Client: What surface of the target does this nanobody cover?

Consultant: It covers a charged loop, a short helix with both acidic and hydrophobic side chains, and a nearby strand of a universal stress protein family member from Eubacteriales. Every structure and outcome here is computed, and none comes from a binding measurement.

Client: Here is the target: MYIKDNIMVCVTQQKTCERLISNGSRLKESFGSELYVIHVVKDGDNFLYDDKEPDALQYLFNISKEAGAELTVLRSDDVVETLKTFAKEKSIGHIVLGEPPKTRKACVIDDLIVSLPQSKFHVIPAN

And the starting nanobody: QWQLVESGGGLVQAGGSLRLSCTASGFTFRINVMGWYRQTAGNEREWVALIAYDGNTAYADSVKGRFTISRDNAKNTVYLQMNSLKPEDTAVYYCTASVRRGGSSGEKYWGQGTPVTVSS

This is the structural model for those sequences.
Amino acid sequence: MYIKDNIMVCVTQQKTCERLISNGSRLKESFGSELYVIHVVKDGDNFLYDDKEPDALQYLFNISKEAGAELTVLRSDDVVETLKTFAKEKSIGHIVLGEPPKTRKACVIDDLIVSLPQSKFHVIPAN
Amino acid sequence: QWQLVESGGGLVQAGGSLRLSCTASGFTFRINVMGWYRQTAGNEREWVALIAYDGNTAYADSVKGRFTISRDNAKNTVYLQMNSLKPEDTAVYYCTASVRRGGSSGEKYWGQGTPVTVSS
């Protein structure tokens, strides 16, 4: 049995990205879908929140390649719109992302779950 | 003046069930997402489940298959049906509501919590 919809792994932090990608890879194996890893960061923020950005991006590339994923890294101030557009362009039916933080502001998942009503969300604990 | 009121918490034996409810009132915008977090003693709050106005849901892996989130949009009420409870589910459960005002960033509101204790 396989699912025809593709998988998008939304990574934000280096310390959690391997766990997220591993979950995406497990879904890819189960469903025979294409696996995409995407990291969107706002202007002024470090990629993966790491002050050694080149090393962090090389690390992300390596673990994505090992998982058989296509990696996309973008800098954008509208993270939700970027993820929504990517999900539609790549026919994403499964979205893997980390546990949302406690905050007074709506998290990315709050907006995505409304914007992508036909996608299934897989939320992975922080630890 | 908005309000989120949780109810349904209590003491239950392992393997038992509870149904949490949370009613939102005083919100001037439609509540796009309602949900539940929980917090065990000495730990950060952890996410449990979310439900969008249109019915799309998401669950933490630790509760998938055991917990079911639902909502009644007419009553602005979210429910969490918790089955096959384990001692690890012992926590204070917090209701959340997320609203979005046009093109600006959304806001997330929190209830005061309802305690759940699952004895072994």
């Amino acid at each position: 049995m396989y699912i025809k919809d593709n998988i998008m792994v939304c990574v934000t932090q280096q310390k959690t990205c391997e766990r997220l990608i591993s979950n995406g890879s497990r879904l890819k194996e189960s469903f025979g879908s294409e696996l995409y890893v995407i990291h969107v960061v706002k202007d002024g923020d470090n990629f993966l929140y790491d002050d050694k950005e080149p090393d962090a991006l090389q690390y992300l590339f390596n673990i994505s390649k090992e998982a058989g994923a296509e990696l996309t890294v973008l800098r954008s101030d509208d993270v939700v719109e970027t993820l929504k557009t990517f999900a539609k362009e790549k026919s994403i039916g499964h979205i893997v992302l980390g546990e949302p933080p406690k905050t007074r502001k709506a998290c990315v998942i709050d907006d995505l779950i409304v914007s992508l009503p036909q996608s299934k969300f897989h939320v992975i604990p922080a630890n | 003046q908005w309000q989120l009121v949780e109810s349904g918490g209590g003491l239950v034996q392992a393997g038992g069930s509870l149904r949490l409810s949370c009613t939102a009132s005083g919100f001037t915008f439609r509540i796009n997402v309602m949900g539940w977090y929980r917090q065990t003693a000495g730990n950060e709050r952890e996410w449990v489940a979310l439900i969008a106005y249109d019915g799309n849901t998401a669950y933490a892996d630790s509760v998938k298959g055991r917990f079911t989130i639902s909502r009644d949009n007419a009553k602005n009420t979210v429910y969490l049906q918790m089955n096959s409870l384990k001692p690890e589910d012992t926590a204070v459960y917090y209701c959340t509501a997320s609203v979005r005002r046009g093109g600006s960033s959304g806001e997330k509101y929190w209830g005061q919590g309802t305690p759940v204790t699952v004895s072994s």

Numbering runs sequentially along each chain, and every swap is in the nanobody. What about lysine in place of Val33?

Consultant: Val33, in CDR1, rests against the target's Asp110. The variant scores below the starting design. The model finds no reliable pose, so lysine may be too long here, despite a charge that complements aspartate.

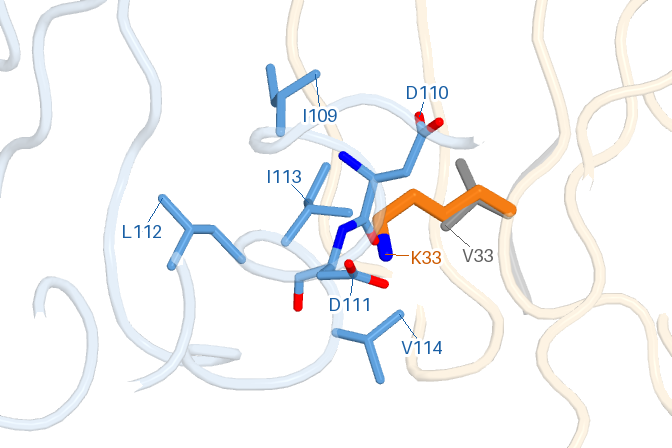
Lysine (orange) in place of Val33 (gray), with target residues in blue, including Asp110, Ile113 and Val114. Dashes in these pictures mark polar contacts in a single prediction; the text counts only contacts that most of the models share.

Client: And asparagine in place of Ser98?

Consultant: This CDR3 serine hydrogen-bonds to the target's Asp110. The swap is predicted to diminish binding and leaves the pose uncertain. Asparagine can also donate hydrogen bonds, but its extra bulk probably spoils the geometry.

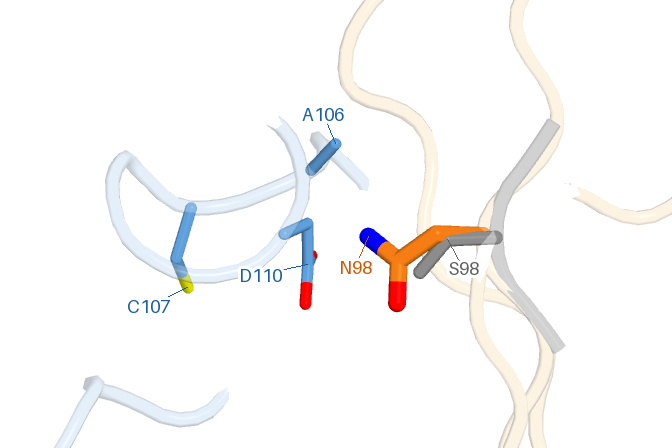
Asparagine in place of Ser98, near target Ala106, Cys107 and Asp110.

Client: What does glutamine in place of Ala58 do?

Consultant: Ala58, in CDR2, only grazes target Ile109, Ile113 and Phe121. By the model, this variant is less likely to bind. No clear pose emerges, perhaps because a longer, polar side chain crowds that hydrophobic patch.

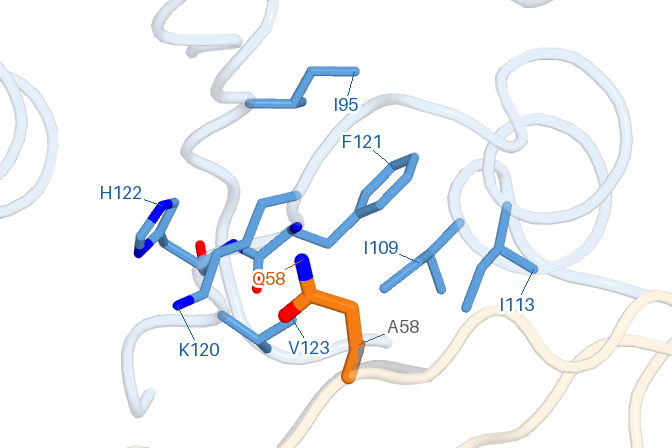
Glutamine in place of Ala58, near target Ile109, Ile113 and Phe121.

Client: How about tryptophan in place of Leu50?

Consultant: This CDR2 leucine lies against the target's Ile109. The variant is predicted to bind more weakly, and its placement is unsettled. Tryptophan is hydrophobic too, so its broad, rigid shape is the likely problem.

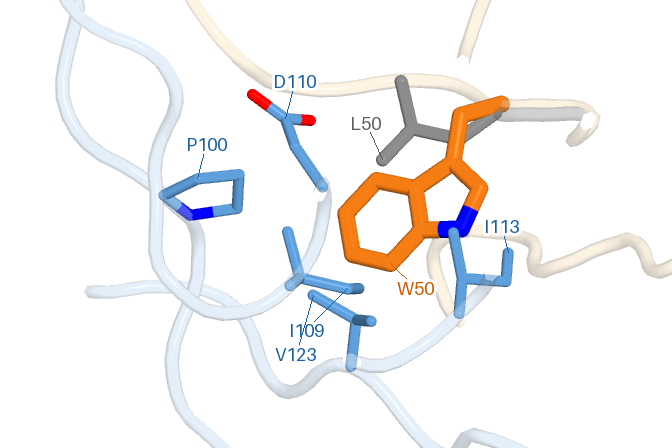
Tryptophan in place of Leu50, near target Pro100, Ile109 and Ile113.

Client: And histidine in place of Leu50?

Consultant: That replaces the same contact with target Ile109, and it scores below the start. There is no dependable pose to inspect, but a polar ring is plausibly a poor partner for isoleucine.

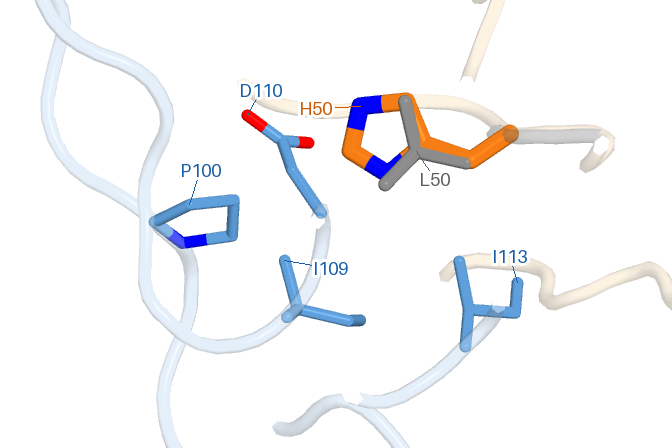
Histidine in place of Leu50, near target Ile109, Asp110 and Ile113.

Client: What happens with methionine in place of Lys108?

Consultant: Lys108, in CDR3, leans on the target's Arg104, shares a backbone hydrogen bond with it, and forms a salt bridge with target Asp110. The swap is predicted to diminish binding. The new contacts are uncertain, but a neutral methionine cannot make that salt bridge, which may explain the loss.

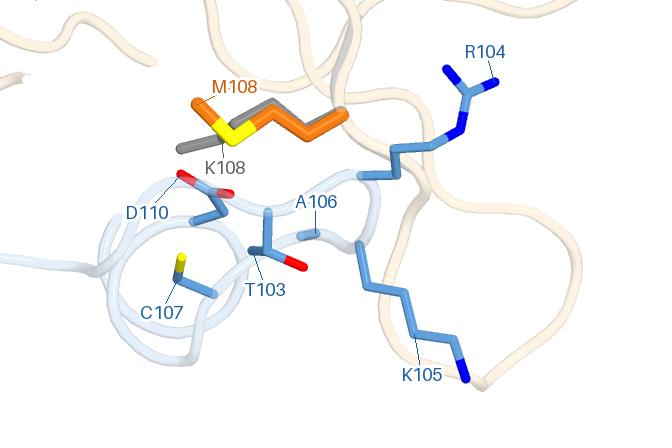
Methionine in place of Lys108, near target Arg104 and Asp110.

Client: And tyrosine in place of Gly106?

Consultant: This CDR3 glycine pairs with the target's Ala106 through a backbone hydrogen bond. The variant scores below the start, which remains the best design so far. The model cannot place it with confidence; the pairing may need glycine's flexibility or small size.

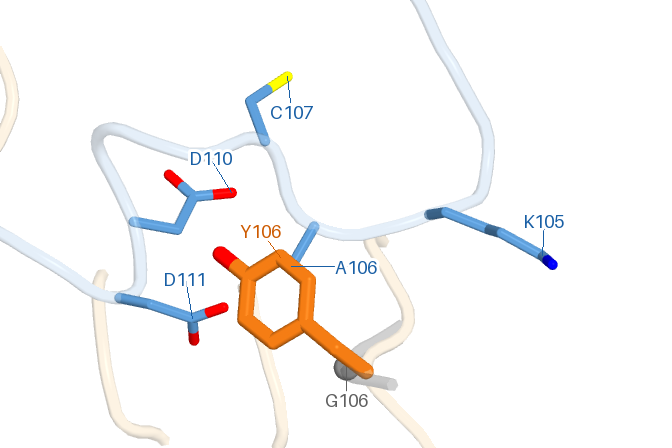
Tyrosine in place of Gly106, near target Lys105, Ala106 and Cys107.

Client: What about serine in place of Asp54?

Consultant: Asp54, in CDR2, has no consistent contact with the target. The swap is predicted to boost binding, making this the best design so far. Ser54 just brushes target Ile113 and Pro117, while the nanobody's Asp61 now meets target Pro125. Two like-charge pairings disappear, nanobody Arg45 with target Lys102 and nanobody Glu46 with target Glu99, as does the backbone hydrogen bond from nanobody Trp47 to that glutamate. Removing a charge beside a hydrophobic patch may help, though serine's own contacts explain little.

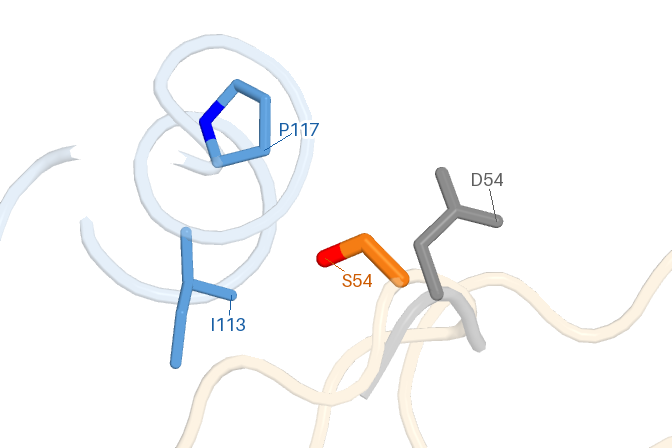
Serine in place of Asp54, near target Ile113 and Pro117.

Client: With Ser54 kept, what does tryptophan in place of Lys108 do?

Consultant: The lysine still bonds to the backbone of target Arg104 and pairs with target Asp110. This variant scores far below the best design so far and has no convincing pose. The missing positive charge is again a likely cause, possibly compounded by bulk.

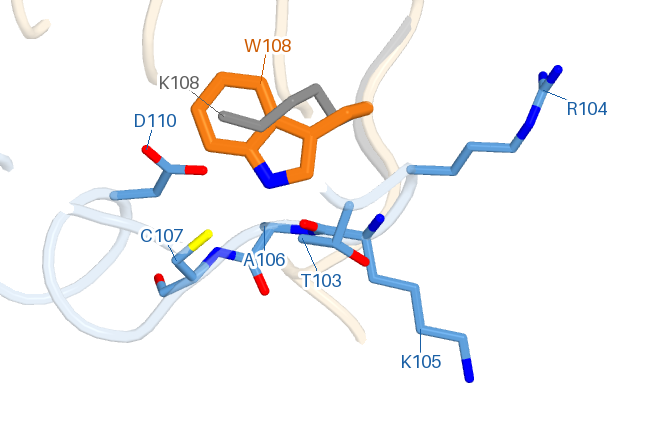
Tryptophan in place of Lys108, near target Arg104, Ala106 and Asp110.

Client: And leucine in place of Asn56?

Consultant: Asn56, in CDR2, touches target Ile113 and hydrogen-bonds to the backbone of target Ser119. The variant is predicted to bind more weakly. The nanobody adopts a different pose, with Leu56 against target Asp111. Leucine's side chain cannot hydrogen-bond, so an anchor for the earlier orientation is probably lost.

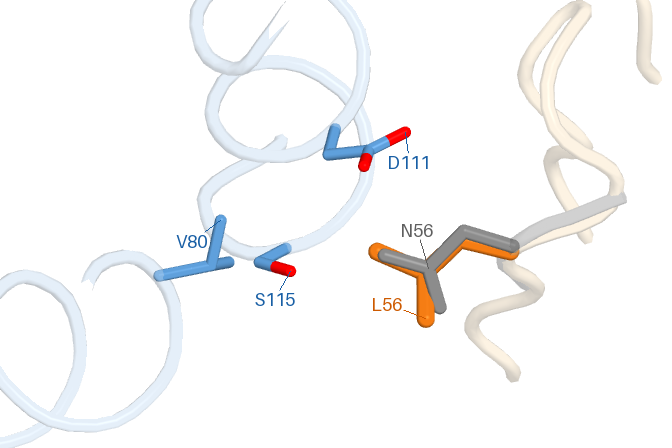
Leucine in place of Asn56, shown with target Val80, Asp111 and Ser115.

Client: How about alanine in place of Val33?

Consultant: The valine sits against target Asp110. With alanine, the nanobody is far more likely to bind, by the model, and becomes the best design so far. Ala33 keeps that contact, while nanobody Leu50 now reaches target Ile113. Nanobody Asn56 gains contact with target Pro117 and a hydrogen bond to the backbone of target Leu116. The smaller side chain seems to let CDR2 settle closer, consistent with the lysine result.

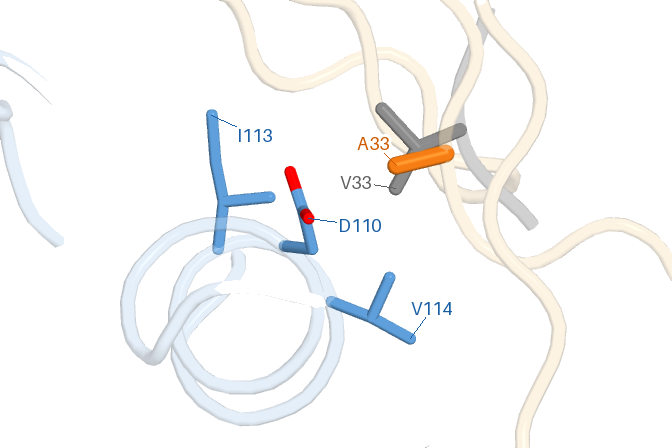
Alanine in place of Val33, near target Asp110, Ile113 and Val114.

Client: Carrying Ala33 and Ser54 forward, what about leucine in place of Lys108?

Consultant: Lys108 has its contacts with target Arg104 and its salt bridge to target Asp110. The swap is predicted to diminish binding sharply. Leucine lies against target Arg104, Lys105 and Ala106, but the salt bridge is gone. So are the hydrogen bonds from nanobody Ser98 to target Asp110 and from nanobody Tyr37 to the backbone of target Pro101. Together with methionine and tryptophan, this suggests that hydrophobic contact cannot replace the charge.

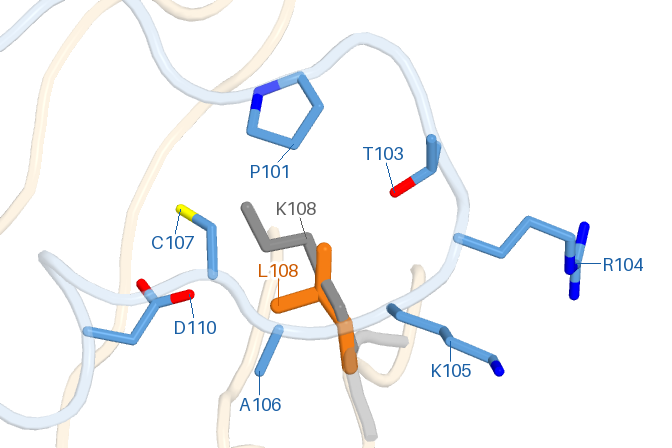
Leucine in place of Lys108, near target Arg104, Lys105, Ala106 and Asp110.

Client: And aspartate in place of Ser98?

Consultant: The serine touches target Asp110 and hydrogen-bonds to it. This variant is predicted to bind far more weakly, with no trustworthy pose. Aspartate is larger than serine, as asparagine is, and probably also repels the target's carboxylate.

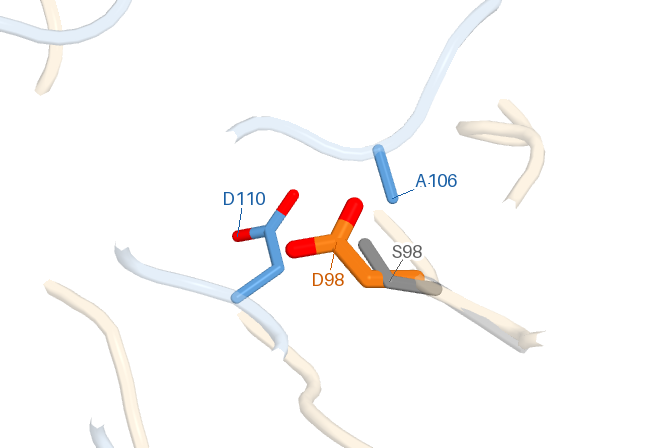
Aspartate in place of Ser98, near target Ala106 and Asp110.

Client: What does asparagine in place of Leu50 do?

Consultant: Leu50 now spans target Ile109 and Ile113. The variant scores far below the best design so far, and its pose is unresolved. Asparagine is close to leucine in size but polar, so all the swaps here point to a preference for a medium-sized aliphatic side chain.

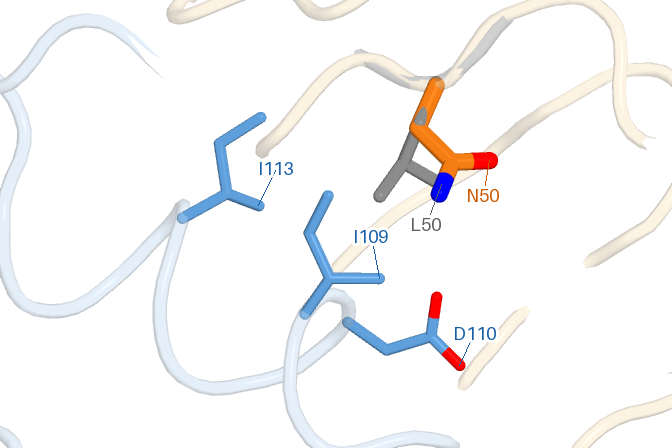
Asparagine in place of Leu50, near target Ile109, Asp110 and Ile113.

Client: How about aspartate in place of Ala33?

Consultant: Ala33 rests on target Asp110. By the model, the swap makes binding much less likely, and no firm pose appears. Aspartate presumably restores bulk to a tight spot while bringing two negative charges together.

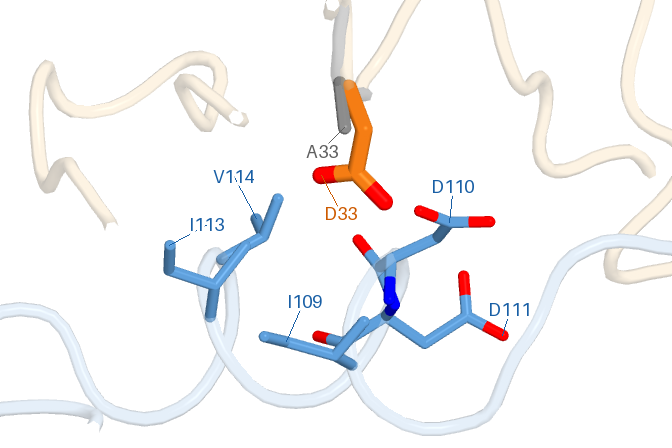
Aspartate in place of Ala33, near target Asp110, Asp111 and Ile113.

Client: And histidine in place of Asn32?

Consultant: This CDR1 asparagine lies against the target's Val114. The variant is predicted to bind much more weakly. Histidine touches the same valine, so the contacts do not explain the drop.

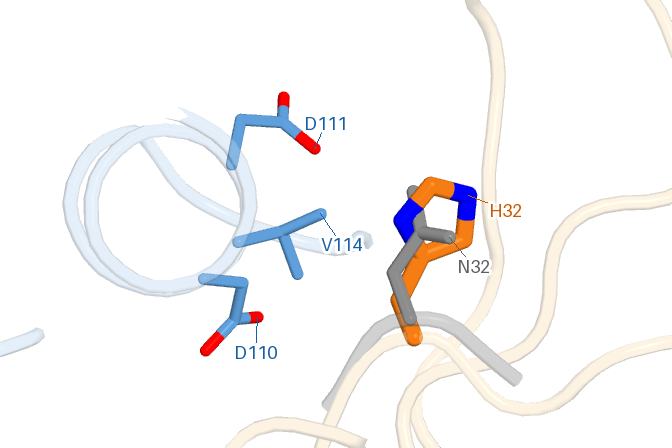
Histidine in place of Asn32, near target Asp110, Asp111 and Val114.

Client: What about methionine in place of Ala52?

Consultant: Ala52, in CDR2, nestles against target Ile113 and Val114. The swap is predicted to diminish binding greatly. The model gives no reliable placement; there is probably too little room against the helix for methionine.

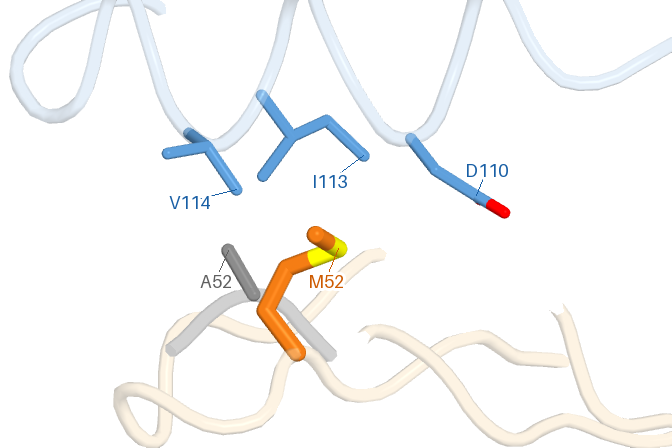
Methionine in place of Ala52, near target Asp110, Ile113 and Val114.

Client: Which design comes out best overall?

Consultant: The one with alanine in place of Val33 and serine in place of Asp54. It scores far above the start, and its interface is predicted with confidence.

Its sequence is: QWQLVESGGGLVQAGGSLRLSCTASGFTFRINAMGWYRQTAGNEREWVALIAYSGNTAYADSVKGRFTISRDNAKNTVYLQMNSLKPEDTAVYYCTASVRRGGSSGEKYWGQGTPVTVSS

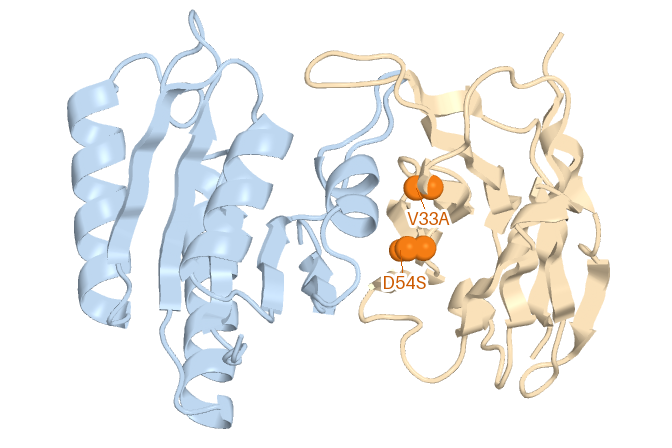
The whole final complex, with the target pale blue, the nanobody pale orange, and its Ala33 and Ser54 side chains as orange spheres.

Client: So what does this target want from a binder?

Consultant: The predictions favor surrounding the target's Asp110 with a positive lysine at nanobody position 108, a small hydrogen-bonding serine at 98 and a compact alanine at 33. For the target's hydrophobic Ile109, Ile113 and Val114, they favor the nanobody's aliphatic Leu50 and small Ala52 and Ala58, with Asn32 retained and a neutral serine at 54. Nanobody Asn56 and Gly106 supply hydrogen bonds to the target's backbone. Framework residues Tyr37, Arg45, Trp47 and Trp110 cover the target loop from Glu99 to Thr103, though no variant tests them.

The predictions argue against extra bulk at nanobody positions 33, 52, 58, 98 and 106, acidic side chains facing target Asp110, and aromatic or polar residues at 50. They also disfavor trading the hydrogen bonds of Asn56 or the salt bridge of Lys108 for hydrophobic contact.